# Changing a minibinder against an IS110 family transposase

The starting design is a 70-residue minibinder with four helices. Its target is an IS110 family transposase from Deinococci, possibly just one domain of that protein.

Target sequence: MIILGIDPHPTTHTAVALDPRGVVLDSLSVQNDADGLTRLCAWSTRFEPHCWAIEGAGNRYVAPLLALLFARNQSVYHIHPSLTSQYRARRGKKKNDLVDAENVARVLLANPELPPYQPSAQRTQLQELSRTRDKLAQQRKANQMMLEALPTTTSASLSTALQVVLTLLEAALKELEQNMATLVAQVAPTLLTLQGIGVVLAGTVLAEMGDIKRFEDVHHFASYCGAAPVERGSGKNTRWCVNVGGNRQLNRVLHLMALTRLRCDERTKTFVSRKEQEGKTKRAALRALKTHLARELYRTLQASHVGGPIPAPS

Starting binder sequence: MLERFLEIMQRLIDSDGKAELTDDEKKFLFDFLDKEYIEIFGVSASDLYDFDDDDFTSEDLLIVFNAFIH

Structure prediction before any mutation:
Amino acid sequence: MIILGIDPHPTTHTAVALDPRGVVLDSLSVQNDADGLTRLCAWSTRFEPHCWAIEGAGNRYVAPLLALLFARNQSVYHIHPSLTSQYRARRGKKKNDLVDAENVARVLLANPELPPYQPSAQRTQLQELSRTRDKLAQQRKANQMMLEALPTTTSASLSTALQVVLTLLEAALKELEQNMATLVAQVAPTLLTLQGIGVVLAGTVLAEMGDIKRFEDVHHFASYCGAAPVERGSGKNTRWCVNVGGNRQLNRVLHLMALTRLRCDERTKTFVSRKEQEGKTKRAALRALKTHLARELYRTLQASHVGGPIPAPS
Amino acid sequence: MLERFLEIMQRLIDSDGKAELTDDEKKFLFDFLDKEYIEIFGVSASDLYDFDDDDFTSEDLLIVFNAFIH
Repeated sequence: MIILGIDPHPTTHTAVALDPRGVVLDSLSVQNDADGLTRLCAWSTRFEPHCWAIEGAGNRYVAPLLALLFARNQSVYHIHPSLTSQYRARRGKKKNDLVDAENVARVLLANPELPPYQPSAQRTQLQELSRTRDKLAQQRKANQMMLEALPTTTSASLSTALQVVLTLLEAALKELEQNMATLVAQVAPTLLTLQGIGVVLAGTVLAEMGDIKRFEDVHHFASYCGAAPVERGSGKNTRWCVNVGGNRQLNRVLHLMALTRLRCDERTKTFVSRKEQEGKTKRAALRALKTHLARELYRTLQASHVGGPIPAPS
Repeated sequence: MLERFLEIMQRLIDSDGKAELTDDEKKFLFDFLDKEYIEIFGVSASDLYDFDDDDFTSEDLLIVFNAFIH
């Protein structure tokens, strides 16, 4: 992964391309205007695959660049100025924008666990897209069932009218899912590596979860998803109860993950069979499965957001 | 039977799962969906989406229905 380090200023942006070995490949300076940002994006296509490291990405004068990069599905990392101060140029008595841009790239190279930039606007967009997508998909399914239930004597004109509605719902759903795919790729593409998590479910996770750091540990996350035992009874045995205070949408994600893995993953089938052979009911085995899925989801979110050993660029 | 299912299910879709259903309506929807779960997925909906002591809600039924839309 080539890193494009940006030292932004109100009037100009300076970029340095750094390869994975730390070799500077090229540099560019552009005006902070539409023509300059277009030239910067064109220049970046020479370094594939790449990601962007931007110092102070939250500054208002960086917003036009961020808008362009997110529109092009680019991976962006915010580099805090305190981190670059450790790389301060010794000879740069002149304000040396090239050295500063190189240092921004080197901070990301040295800290691959840094999470991608996640502006709150993207979460809000995912919430709106997720809610709307689900509503239309529910309607599509109900309309499909209605069409299938029509008597064979139903007129062709009636059947055609229902087919037109289904076609429009399918087109709208495809558009919504494409928009969700764009945002998921920007925010946490590593979610898509989980078997049973596609764009729609990944978008739901990002829309509903917020910051992974809000959870003290994996157990608190699993409880929030409704996939942890709630302590009841004598206290010697943890009893499995539905957590009514949990997030229903995250519970739905685990539910759908489980359905996919039960059909498609031999390790999951073996896990469930082994629990049943140990004397557990099917229900208890499936609860244990959902707890494992919650832990896997938590670890993936933690690695992509806070830093684990390997953030997965897509 | 399917017409009744679709009439009730449409009320859940329109209300985002918040429609108040009678106990008979909830049982009817659940029994219909559970047959589809067993037939298509090989597991009971109640075994996978754990209802609290038969005290399930309209929102629970919409979530169970959502297995067929993803």

Binder helix 1 lies along the target helix carrying Q138 and M145, while helix 2 reaches M145 and L259. Helix 3 and the following loop sit near target H255 and R283, and helix 4 runs between Q138 and R248. Throughout, residues numbered up to 70 are the binder's, and higher numbers are the target's.

Every structure here, and every gain, loss or tie, is a computed estimate and not a measurement. Each design is made from, and compared with, the best one so far, called the template.

## 1. I63A/F65M/N66R

Does I63A/F65M/N66R compromise recognition of the target? Yes, predicted recognition is severely compromised.

All three positions lie in helix 4. In the template, I63 rests against target R248 and R252, F65 against Q138 and K141, and N66 hydrogen-bonds to Q138. The variant has no reliable placement, so its contacts are unknown. Less packing surface and a new positive charge near basic residues are both plausible causes. The starting design remains the template.

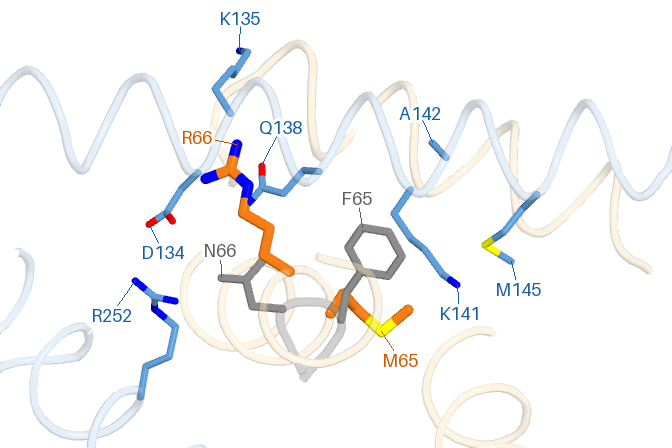
N66R and F65M near target Q138, K141 and R252, with the variant laid onto the template's pose (old side chains gray, new ones orange, target residues blue). In every panel, a dashed line is a polar contact in that particular model; the description keeps to bonds found in a majority of the models.

## 2. L6Y/N66Q

Is the effect of L6Y/N66Q on affinity positive, negative or null? Negative, by prediction.

L6 in helix 1 nestles against target A142, M145 and M146, whereas tyrosine keeps only A142. In helix 4, Q66 trades the hydrogen bond to Q138 for packing on R252. Binder H70 gains backbone hydrogen bonds, but Q10 and I13 lose their bonds to the target. The larger side chains may fit less snugly, and neither is kept.

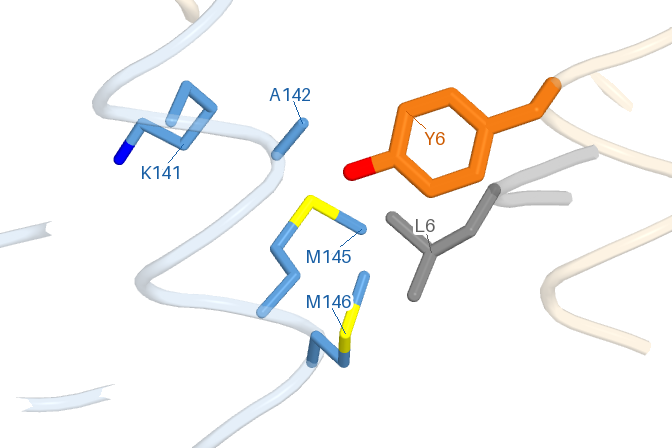
L6Y beside target A142, M145 and M146.

## 3. F32L/F41Y

Would F32L/F41Y tighten or loosen the grip on the target? Loosen it greatly, the model predicts.

These helix 2 phenylalanines make nonpolar contacts, F32 with target M145 and F41 with L259. One change removes a ring and the other adds a hydroxyl. No credible complex emerges, so contacts cannot show which matters, and the template stands.

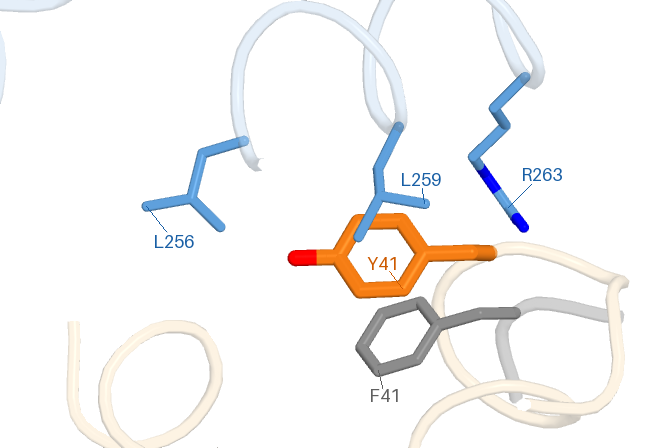
F41Y beside target L256, L259 and R263.

## 4. T57W/H70W

Does the T57W/H70W variant outperform the template at binding? No, it is predicted to underperform badly.

Loop residue T57 only grazes target R248, and W57 finds no lasting contact. At the binder's end, H70 lies against L256; W70 adds L201, R252 and a backbone hydrogen bond to R133. However, the binder shifts, and despite new contacts elsewhere, L6 leaves A142 and M146 and Q10 loses Q139. Accommodating the bulky rings may cost helix 1 its seat. Both changes are dropped.

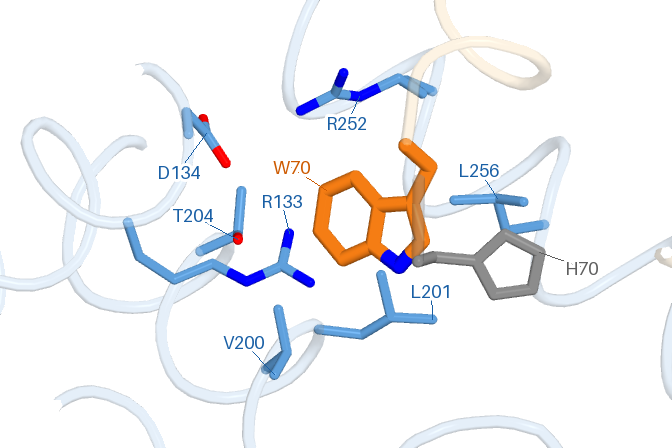
H70W among target R133, L201, R252 and L256.

## 5. D50N/E59K/N66H

Is D50N/E59K/N66H likely to improve, impair or maintain binding? It is predicted to impair it heavily.

Loop residue D50 forms salt bridges with target R283 and R287. In helix 4, E59 pairs with R248 and N66 bonds to Q138. The variant cannot be placed with confidence. Neutralizing one acid and reversing another probably suits this arginine-rich surface poorly, though the histidine may contribute too. The template is unchanged.

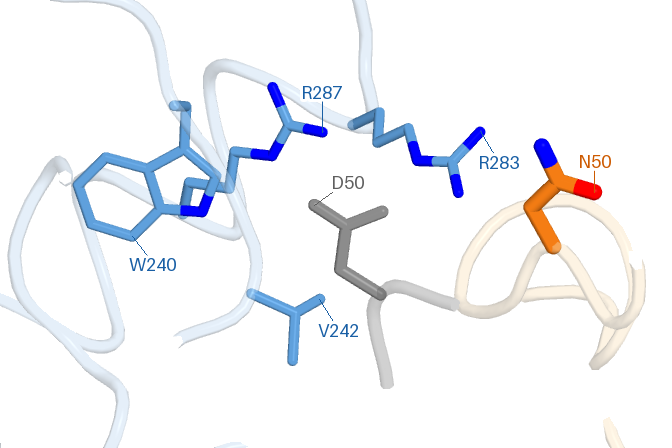
D50N near target R283 and R287, with the variant laid onto the template's pose.

## 6. L2A/F51Y

Does L2A/F51Y compromise recognition of the target? Yes, the computed loss is large.

L2 in helix 1 packs against target A149, while the shorter alanine merely brushes M145. In the loop, Y51 keeps the backbone hydrogen bond that F51 makes to R283. A few contacts appear elsewhere, but Q10 loses Q139, I13 its bond to K135, and Y37 its packing on L259. Helix 1 may be less well anchored, although the two changes cannot be separated. Neither is retained.

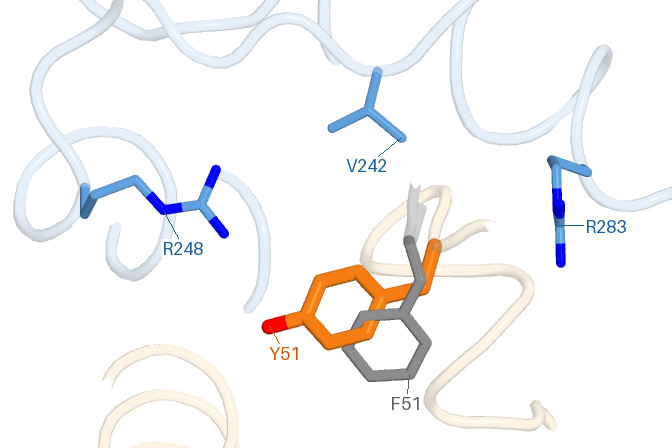
F51Y near target V242, R248 and R283.

## 7. L48D/F51E

Is the effect of L48D/F51E on affinity positive, negative or null? Strongly negative, as modelled.

L48 in helix 3 fits against target H255, L259 and L286, and its backbone bonds to K290. Loop residue F51 holds R283 through its backbone. The variant yields no trustworthy pose and is discarded. Acids might seem suited to a basic target, but aspartate at 48 would put a charge against leucines, a likely penalty.

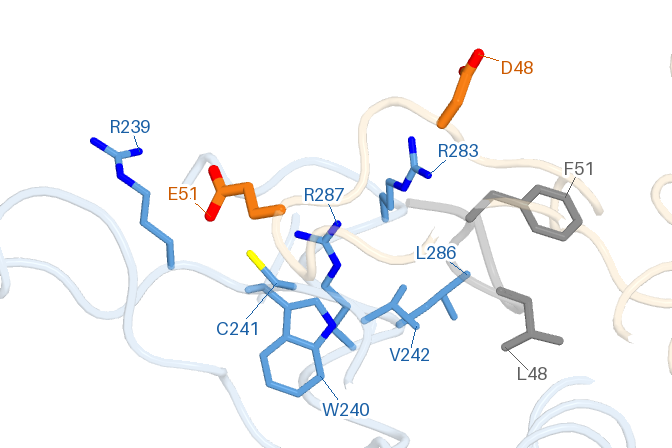
L48D and F51E near target R283, L286 and R287, with the variant laid onto the template's pose.

## 8. N66S/I69A

Would N66S/I69A tighten or loosen the grip on the target? Tighten it, according to the prediction.

Both changes shrink helix 4 side chains. S66 gives up the hydrogen bond to target Q138 and lightly touches R252 and L256. I69 packs on A137 and Q138 with a backbone bond to R133; A69 packs on Q138 and K141 and bonds to R140 instead. Binder I13 loses its bond to K135. Less bulk may let the helix end settle more comfortably. This design becomes the template.

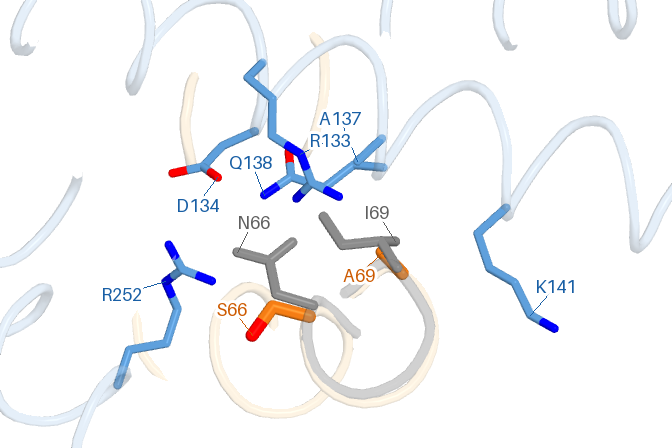
I69A and N66S near target A137, Q138, K141 and R252.

## 9. F41L/I63V

Does the F41L/I63V variant outperform the template at binding? No, it falls far short in the prediction.

In helix 2, L41 still meets target L259, as F41 does. In helix 4, I63 packs on R248 and R252, while V63 scarcely reaches R252. Binder L2 gains M145, but D14 loses its bond to K135 and Y37 leaves H255. Trimming both side chains may loosen the fit, though these modest differences do not fully explain so large a drop. The template stays.

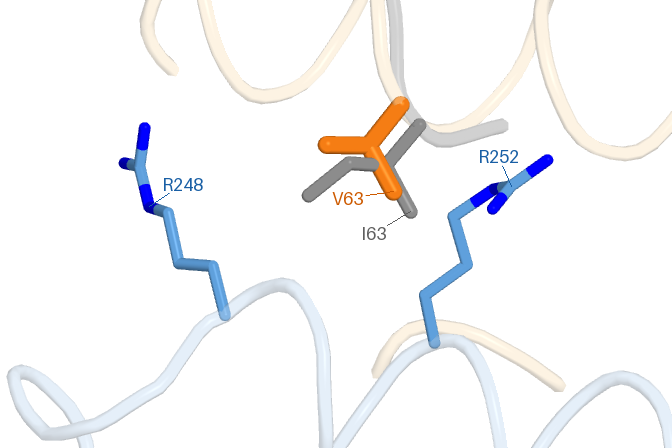
I63V beside target R248 and R252.

## 10. Y49F/F51Q/D55E

Is Y49F/F51Q/D55E likely to improve, impair or maintain binding? The prediction is that it improves.

Y49 in helix 3 rests on target H255, whereas F49 only skims R248, N251 and K290. In the loop, neither F51 nor D55 has a steady contact in this template. Q51 hydrogen-bonds to R248 and, through its backbone, to R283, while E55 grazes R232. Binder D52 gains a salt bridge to R283 and F65 gains A142, though E59 loses its bridge to R248. A more polar loop plausibly suits these arginines. All three changes carry forward.

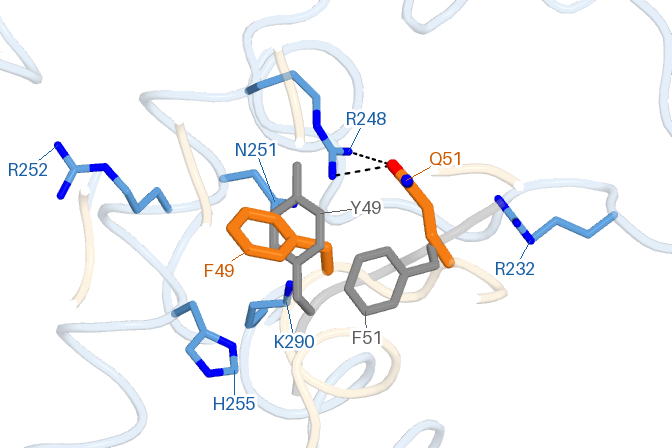
Y49F and F51Q near target R248, N251, H255 and K290.

## 11. Y37F/A67I

Does Y37F/A67I compromise recognition of the target? No, predicted recognition improves.

Neither Y37 in helix 2 nor A67 in helix 4 holds a stable contact in the template. F37 now packs on target L259, and I67 on H255 and L256. Binder E59 recovers its salt bridge to R248, while Q51 loses its bond to R248 and F68 leaves K141. Dropping a hydroxyl and enlarging an alanine probably give better cover of the leucine patch. The pair joins the template.

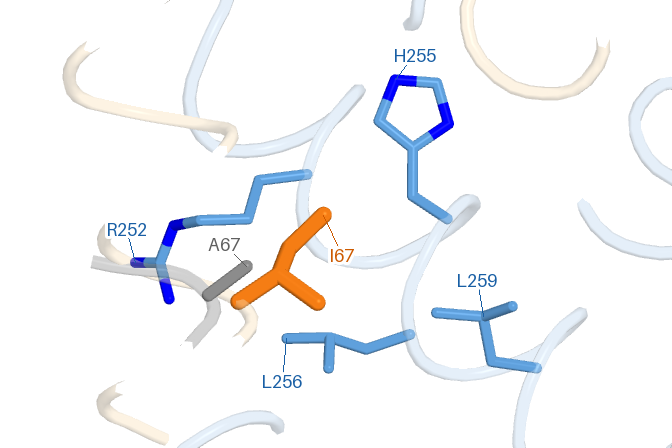
A67I beside target H255, L256 and L259.

## 12. V43T/I63V/F65N

Is the effect of V43T/I63V/F65N on affinity positive, negative or null? Sharply negative in the computation.

Loop residue V43 touches target L286, and threonine loses that contact. In helix 4, I63 lies on R248 and R252, and F65 spans Q138, K141, A142 and M145. The variant adopts a different pose, with V63 just brushing R263 and N65 brushing K282. Making two nonpolar contacts polar may remove what holds the original orientation. The changes are set aside.

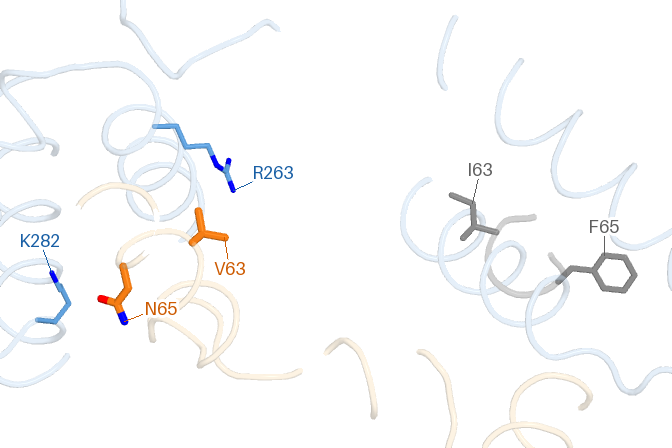
F65N and I63V near target R263 and K282, with the old binder laid onto the new pose.

## 13. F32M/F41Y/I63V

Would F32M/F41Y/I63V tighten or loosen the grip on the target? Neither, most likely: predicted binding is about the same.

In helix 2, M32 loses the contact F32 has with target M145, while Y41 keeps L259. In helix 4, V63 keeps R248 and R252. Binder D50 gains contacts with R239 and R287, as V43 loses L286 and Q51 its bond to R283. F41Y and I63V are thus tolerated here, so their partner changes or the differing templates may account for the earlier losses. The template is not replaced.

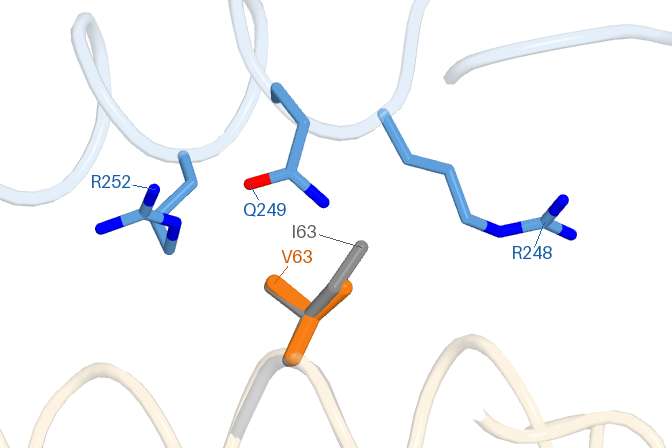
I63V beside target R248, Q249 and R252.

## 14. L2V/E55R

Does the L2V/E55R variant outperform the template at binding? No, they are predicted to perform alike.

In helix 1, L2 touches target M145 and A149, and valine retains A149, which the alanine of design 6 does not. Loop residue E55 forms a salt bridge with R239 in this template, while R55 has no regular partner. That bridge appears dispensable, perhaps because it is peripheral. The template stays as it is.

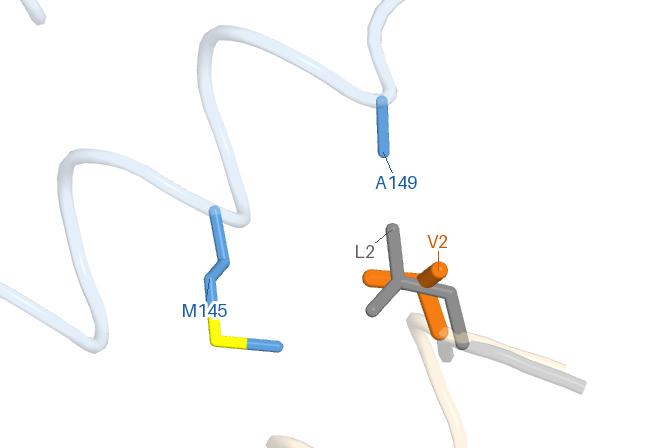
L2V beside target M145 and A149.

## 15. L48N/D52E/F65N

Is L48N/D52E/F65N likely to improve, impair or maintain binding? Severe impairment is predicted.

L48 in helix 3 covers target H255, L259 and L286, loop residue D52 pairs with R283, and F65 in helix 4 lies across the Q138 to M145 patch. No dependable pose is found. Glutamate preserves the charge at 52, so replacing two large nonpolar side chains with asparagine seems the likelier cause. Nothing is kept.

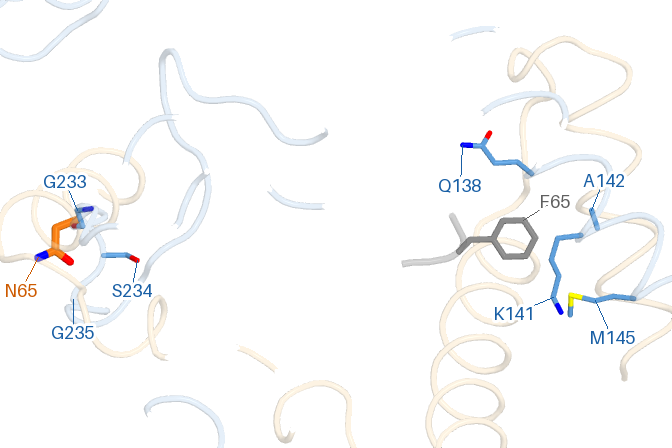
F65N near target Q138, K141, A142 and M145, with the variant laid onto the template's pose.

## 16. D47I/L48G/D50N

Does D47I/L48G/D50N compromise recognition of the target? Yes, and by a wide predicted margin.

In helix 3, I47 packs on target H255, R283 and L286 but cannot make the salt bridge that D47 has with R283. G48 has no side chain to cover L259 and L286, and may weaken the helix. In the loop, N50 loses the bridge to R287. Binder F49 also leaves H255, and Q51 and D52 release R283. Charge pairing and packing seem to fail together, and the template stands.

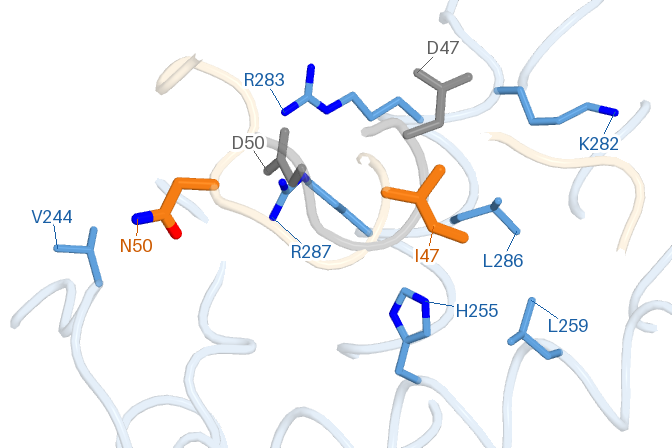
D50N and D47I near target H255, R283, L286 and R287.

## The best design and what this target wants

Design 11 is the best overall, with a confidently modelled interface and far better predicted binding than the start. It carries Y37F/Y49F/F51Q/D55E/N66S/A67I/I69A.

Final binder sequence: MLERFLEIMQRLIDSDGKAELTDDEKKFLFDFLDKEFIEIFGVSASDLFDQDDDEFTSEDLLIVFSIFAH

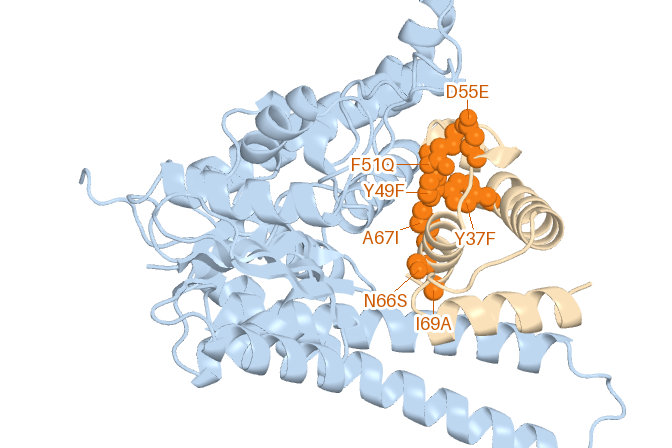
The whole final complex, with the target pale blue, the binder pale orange and side chains that differ from the start as orange spheres.

Because the changes come in groups, preferences at single positions are inferences. The predictions favor nonpolar cover of two target patches. Binder L6 and F65, supported by L2 and F5, cover the patch around A142 and M145. Binder F37, an aromatic ring at 41, L48 and I67 cover the patch formed by H255, L256, L259 and L286.

Around these patches, the predictions favor acids facing the target's arginines: D47 and D52 at R283, D50 at R287, and E59 and D60 at R248. They also favor glutamine at 51 and small residues at 66 and 69, with S66 hydrogen-bonding to target Q138 in the final model. Valine appears tolerable at 2 and, in some settings, at 63, and the acid at 55 seems optional.

The predictions argue against polar residues or glycine at 48, replacing the ring at 65, and neutralizing or reversing the acids at 47, 50 and 59. Designs with larger side chains at 6, 66 or 70 also fare worse, even when they gain contacts.